# Designing a minibinder against a Rheinheimera DUF167 protein

How does a small helical protein grip a surface made largely of loops? The site on this DUF167 family protein from Rheinheimera is rich in proline, glycine and leucine and has few charged side chains, so a binder must work with nonpolar patches and exposed backbone.

Target sequence: MLKPLPGGGFELRLYIQPGASRDQLVGLHDGAIKIAIKAPPVDGKANAYLQQLLADWFGVRKNQLQLVRGELNRQKTWHVAPPCQVPPEFSPYLEAL

Starting binder, 91 residues: SNNRRKLTEAELKEMKSIAKEFLLLSANLGDPEKRIELLLKMASILGSDELAKKARAARDEYRKTGDAAAFQMRTSQIYQDISDLKNKIQQ

Computed backbone of the complex, before any changes:
């Protein structure tokens, strides 16, 4: 899910599928946004790869992205600092009313 | 009271569209006057004079102080109150 933070920016709840043939927003998985990534399922490589991918997608610098939960887990929580864009394909997952 | 007016399908769609616009601006700390306008529109759809008064108070305080952090926190709380009231009405 994509959740606005009260102080600005967004929280991203993700489920990561490493070792995929392409980077792809897949859909929902247990209330998290499922993202397939090409990076192998090796600690550190997947997170670093994901950070750059999210930076490109949200139009932010890597230092605007912080992994706050799930460093060693497929289910990950990231924070995105403003200013940032919400990619159109993420709009359906924006938590609103 | 047990008597609550549910929002129509059109009103719910309008509320959701306004809420998404508000959330995108709020997340980017943008356009404080537009954020207030969007809160007022949602309060009006809900028929809540109380929430409208809160939004105007947040606007007036921001115009007086320029305190962006306080404005962000106040308007985020008003949005949460709007969400809570909408959910209560639709139950």

All structures here are computed, and every change in binding is a model's prediction rather than a measurement.

The site joins the target's N-terminal stretch, around P4 to F10, with its C-terminal stretch, from P82 to the last residue, L97. The binder meets it with helix 1, the following loop and helix 4. Each variant is built on and compared with the reference, the best design so far.

## 1. A19→F

The predicted effect of A19→F on binding is a reduction. In the reference, this helix 1 alanine rests against the target's L97. With phenylalanine, the complex cannot be modelled reliably, perhaps because a ring does not fit where a methyl group does.

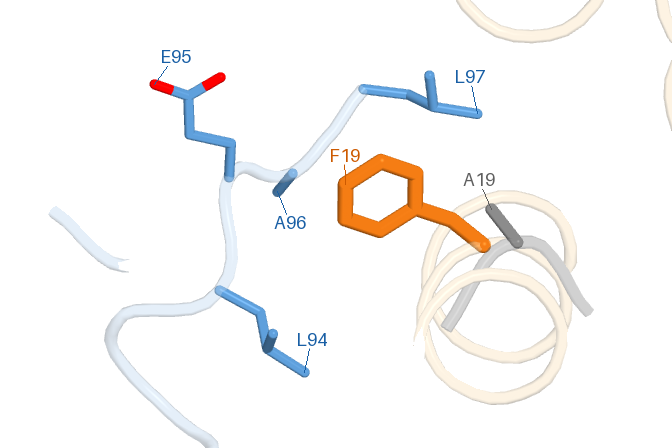
The A19→F site near target L94, E95, A96 and L97, with the old side chain gray, the new one orange and target residues blue. Only one of the repeated predictions is pictured each time, with dashes for its possible hydrogen bonds; the description keeps to bonds found in a majority of the models.

## 2. K86→E

What K86→E is predicted to do to binding is reduce it. The helix 4 lysine lies against target L97, while the glutamate variant has no dependable placement. Because L97 ends the chain, it carries a free carboxylate, which could attract lysine and repel glutamate.

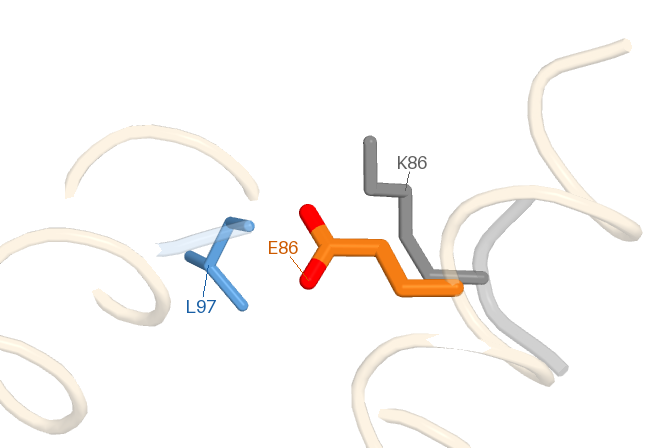
K86→E beside target L97.

## 3. N28→R

Once N28→R is introduced, the predicted interaction stays about the same. The loop asparagine hydrogen-bonds to the backbone of target C84, whereas arginine only grazes Q85. The binder shifts, and among other changes its A27 trades a backbone hydrogen bond with target G9 for one with V86. Such exchanges may cancel out. The reference keeps N28.

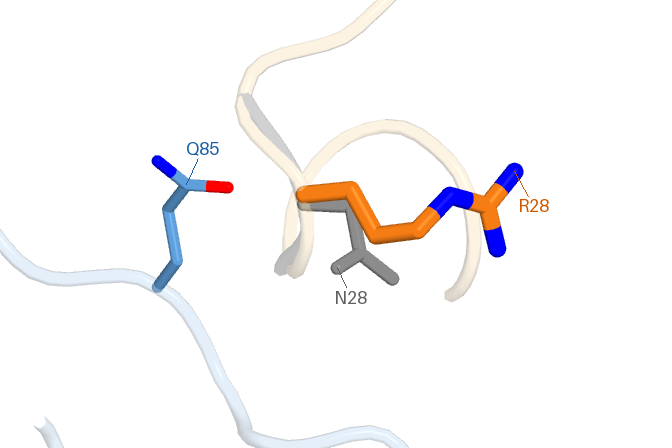
N28→R near target Q85, with the old binder overlaid on the new pose.

## 4. Q72→V

Here's the takeaway for Q72→V: predicted binding holds steady. The helix 4 glutamine hydrogen-bonds to the backbone of target P6 and touches G7; valine makes no lasting contact. Binder A27 also loses G9, and K20 loses L94. These contacts appear dispensable, but the mutation offers no gain and is not kept.

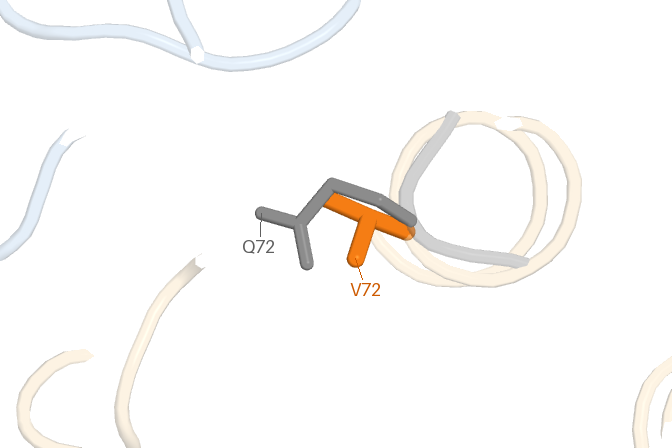
Q72→V, with the old binder overlaid on the new pose and no target residue close enough to draw.

## 5. Q72→H

The effect of Q72→H on computed binding is a reduction. The glutamine's contacts with target P6 and G7 give way to an uncertain binding mode. Since valine is tolerated, losing the hydrogen bond is an unlikely explanation on its own. The rigid imidazole may sit awkwardly against this target loop.

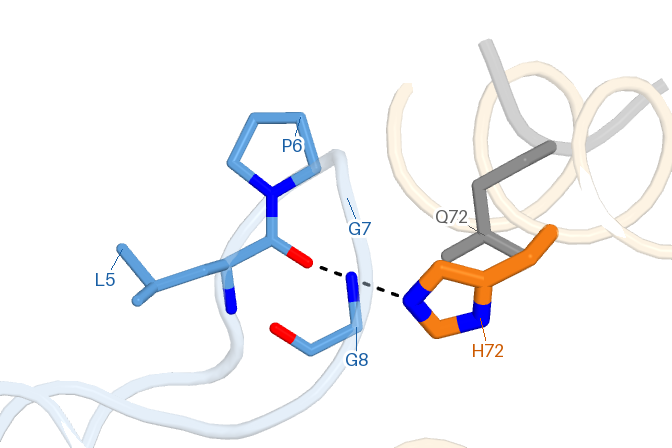
Q72→H alongside target L5, P6, G7 and G8.

## 6. K20→D

The K20→D variant is predicted to bind less well. On helix 1, K20 lies across target L94 and A96, a reminder that much of a lysine is hydrocarbon. The variant cannot be placed with confidence. Aspartate plausibly lacks the reach, brings charge close to a nonpolar patch and favors the helix less.

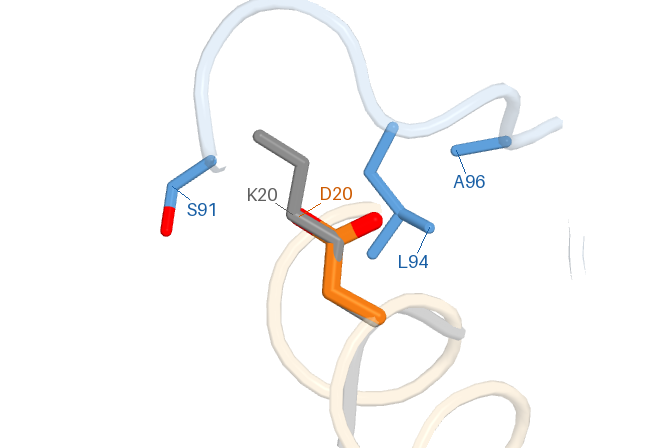
K20→D near target S91, L94 and A96.

## 7. Y79→F and K86→R

With Y79→F and K86→R introduced, the modelled interaction weakens. Both helix 4 residues touch target L97 in the reference, and Y79 also hydrogen-bonds to its backbone. No reliable pose emerges for the variant. Phenylalanine lacks the hydroxyl and arginine reshapes the positive group, but we cannot tell which matters.

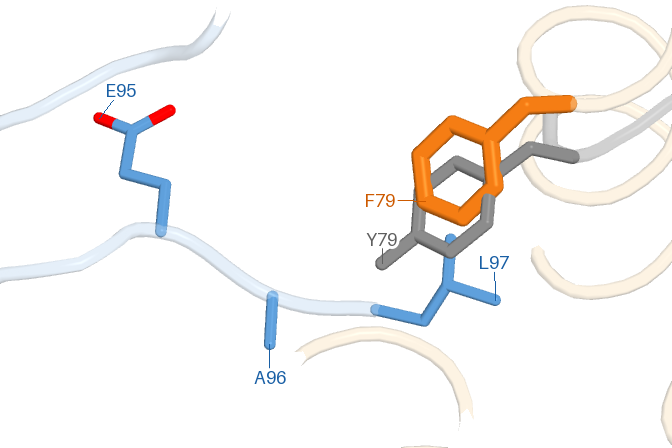
The Y79→F mutation of this pair, near target E95, A96 and L97.

## 8. L23→H

The takeaway for L23→H is that predicted binding deteriorates sharply. L23, on helix 1, contacts target P4 and A96, bridging the two ends of the target chain. Histidine leaves the binder's position unresolved. A flat, polar ring probably suits this nonpolar junction poorly.

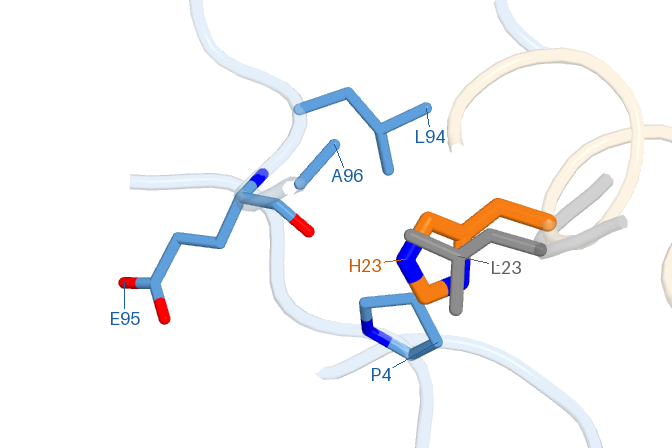
L23→H among target P4, L94, E95 and A96, with the variant overlaid on the earlier design's pose.

## 9. L23→Q and N28→D

The predicted effect of L23→Q with N28→D is a large reduction in binding, and no trustworthy complex results. Glutamine puts a polar amide where leucine meets target P4 and A96. Aspartate cannot donate a side-chain hydrogen bond to the C84 backbone as asparagine can. The histidine result makes position 23 a suspect, but either mutation could contribute.

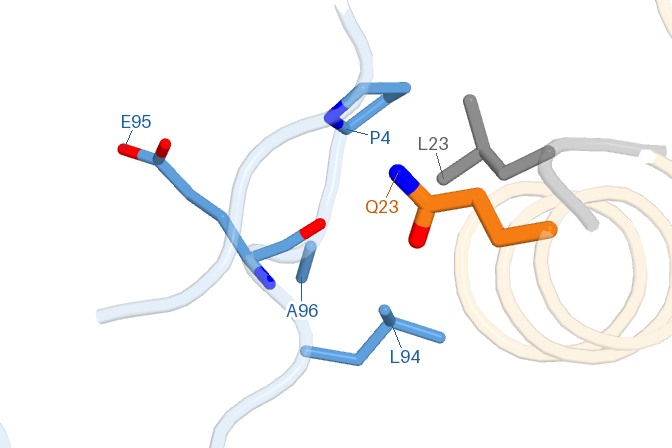
The L23→Q mutation of this pair, near target P4, L94, E95 and A96.

## 10. A27→G

What A27→G does to predicted binding is improve it. The loop alanine touches target G9 and F10 and shares a backbone hydrogen bond with G9; glycine merely brushes C84 and Q85. The binder repositions. Its N28 and Q72 lose their hydrogen bonds and L29 leaves target P82, while its helices gain packing: L24 on S91, Y79 on P4 and Q80 on P6.

Glycine's backbone freedom may let the helices settle better, so a residue can help while touching less. This variant becomes the reference.

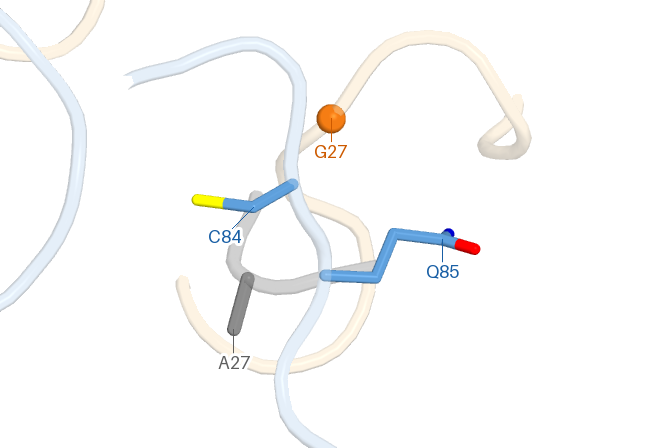
A27→G near target C84 and Q85, with the old binder overlaid on the new pose.

## 11. M15→A and N28→P

Once M15→A and N28→P are introduced, the predicted interaction strengthens. On helix 1, alanine retains only a trace of methionine's contact with target L97, and binder K16 now packs there. N28 has no stable contact in the reference, whereas proline rests on target P83 and C84. The backbones of binder L24 and L29 gain hydrogen bonds to Q85.

Proline may hold the loop in a shape that suits Q85, though neither mutation is tested alone. Both enter the reference.

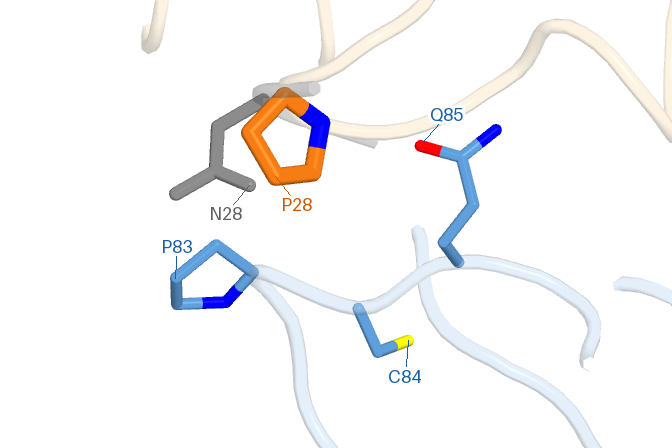
The N28→P mutation of this pair, beside target P83, C84 and Q85.

## 12. Y79→F and S83→D

For Y79→F with S83→D, the takeaway is a steep fall in predicted binding. Y79 now packs against target P4 and L97 and still hydrogen-bonds to the L97 backbone; S83, a turn along helix 4, only skims L97. The variant has no convincing pose. Removing a hydrogen-bond donor and adding an acid near the terminal carboxylate could both hurt, and their effects are not separated.

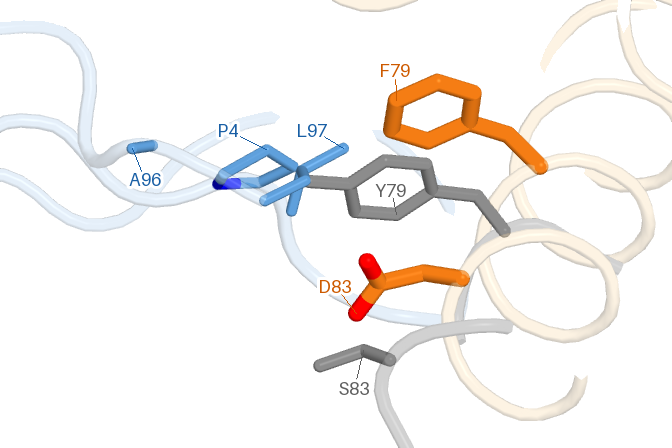
Y79→F and S83→D near target P4, A96 and L97.

## 13. L25→F and G30→A

The computed effect of L25→F with G30→A is weaker binding. L25, at the end of helix 1, and G30, in the loop, each touch target Q85 lightly; neither replacement holds a contact. Binder L24 and S26 lose backbone hydrogen bonds to Q85 and P28 leaves C84, although Q77 gains a backbone bond with P6. The added bulk may distort the turn around Q85.

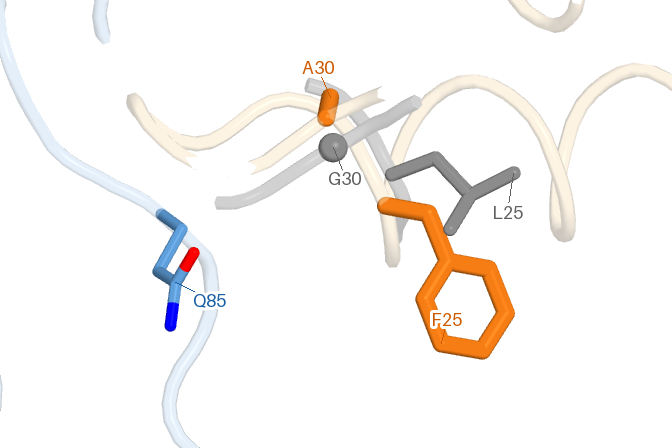
L25→F and G30→A near target Q85.

## 14. S26→Q

What S26→Q is expected to do to binding is improve it. Both serine and glutamine hydrogen-bond to target Q85 through the binder's loop backbone, so the local contact does not explain the gain. The new hydrogen bonds are elsewhere, from binder Q72 to the C84 backbone and between the backbones of binder Q77 and target P6. The effect may be indirect. Q26 joins the reference.

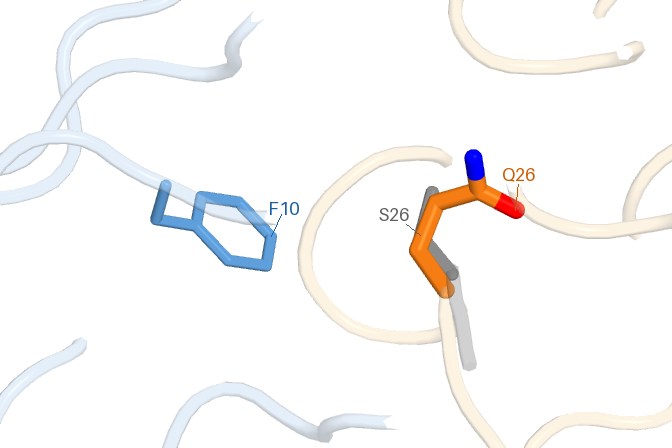
S26→Q near target F10.

## 15. L23→Y

Once L23→Y is introduced, the predicted interaction weakens greatly. Leucine now touches target P4, L94 and A96, while the tyrosine variant cannot be docked with any certainty. A large ring with a polar tip probably exceeds what this nonpolar recess can accept.

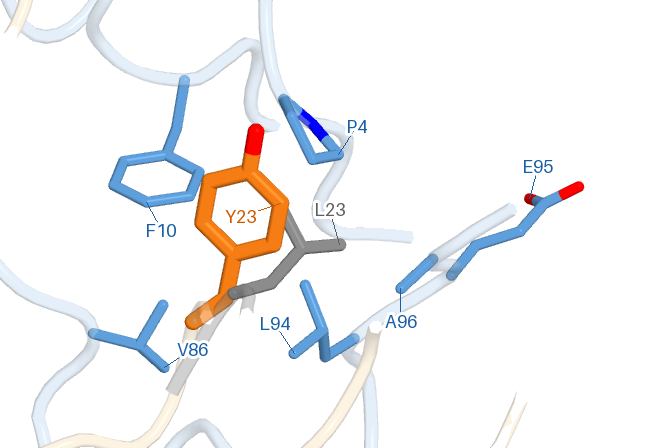
L23→Y among target P4, F10, V86, L94, E95 and A96.

## 16. K16→N

Here's the takeaway for K16→N: modelled binding barely moves. The helix 1 lysine packs against target L97, and asparagine hydrogen-bonds to that residue's backbone instead. One contact seems to substitute for the other, so a positive charge appears optional here. The reference retains K16.

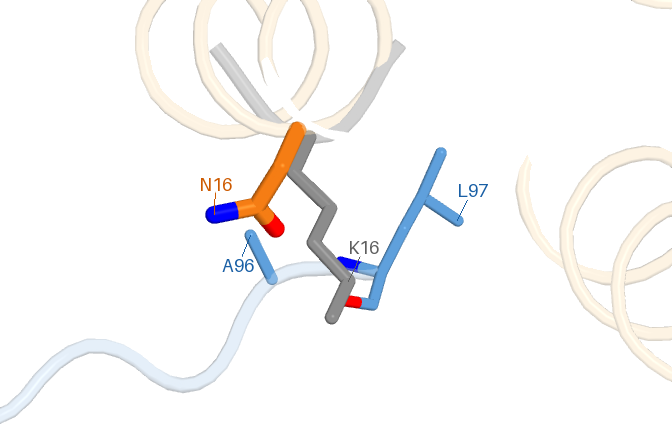
K16→N beside target A96 and L97.

## 17. L23→I

The predicted effect of L23→I on binding is an improvement. Isoleucine touches the same target residues as leucine: P4, L94 and A96. Binder K20 gains packing on A96 and S76 on P6, while P28 leaves P83 and the hydrogen bonds gained with S26→Q disappear.

The two side chains share size and nonpolar character but branch differently, so a better fit of shape is the likely reason. I23 is carried into the reference.

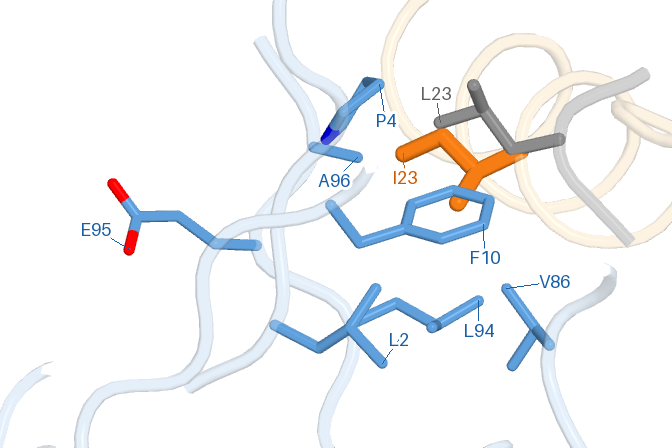
L23→I among target L2, P4, F10, V86, L94, E95 and A96.

## 18. K86→E

What K86→E does to predicted binding, against this reference, is reduce it drastically. K86 now hydrogen-bonds to the backbone of target L97 as well as packing against it. Glutamate again yields no credible pose. It cannot donate that bond and would face the terminal carboxylate, which may explain why it fares poorly in both backgrounds.

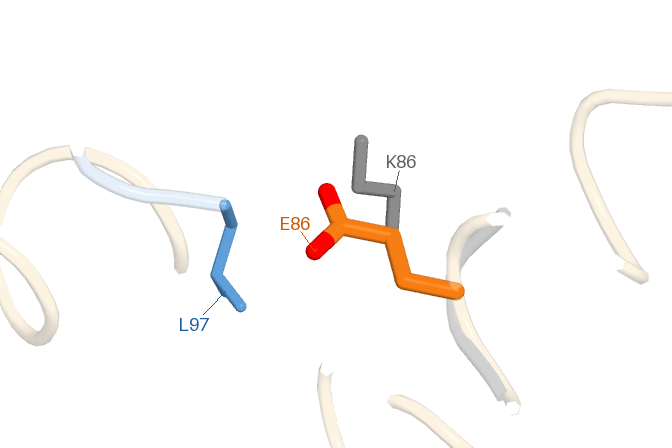
K86→E beside target L97, with the variant overlaid on the earlier design's pose.

## The resulting design

The best design is variant 17, carrying M15→A, L23→I, S26→Q, A27→G and N28→P. It is predicted to bind far better than the starting design, with a confidently modelled interface.

Final sequence: SNNRRKLTEAELKEAKSIAKEFILLQGPLGDPEKRIELLLKMASILGSDELAKKARAARDEYRKTGDAAAFQMRTSQIYQDISDLKNKIQQ

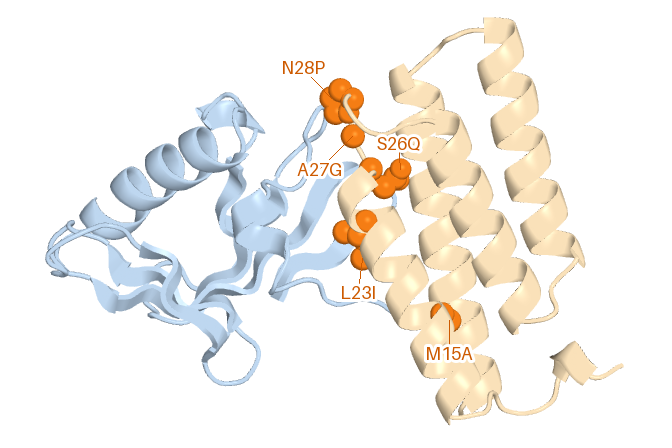
The whole final complex, with the target pale blue, the binder pale orange and side chains that differ from the start shown as orange spheres.

## What this target wants

At the junction of target P4, L94 and A96, the predictions favor a medium-sized aliphatic residue at binder position 23, with isoleucine ahead of leucine. Histidine and tyrosine are strongly disfavored, and glutamine is suspect. Nearby, binder L24 covers V86, S91 and L94, and position 20 does better with lysine than aspartate.

Around target L97, they favor a small residue at binder position 19 and lysine at 86, with K16 and I82 adding packing. Y79 is worth keeping, although its replacement is tested only in pairs. Avoid phenylalanine at 19 and glutamate at 86, and be wary of an acid at 83.

At target Q85, they favor a binder turn that offers backbone hydrogen bonds from positions 24, 25, 26 and 29. Q26, G27 and P28, the last introduced together with A15, support the best design, while enlarging 25 and 30 together is disfavored. Along the target's N-terminal loop, binder S76 and Q80 rest on P6, and Q72 reaches G8; on the starting design, position 72 tolerates valine but not histidine. Overall, the predictions favor close nonpolar packing, hydrogen bonds to the target's backbone and Q85, and no negative charge beside its C-terminus.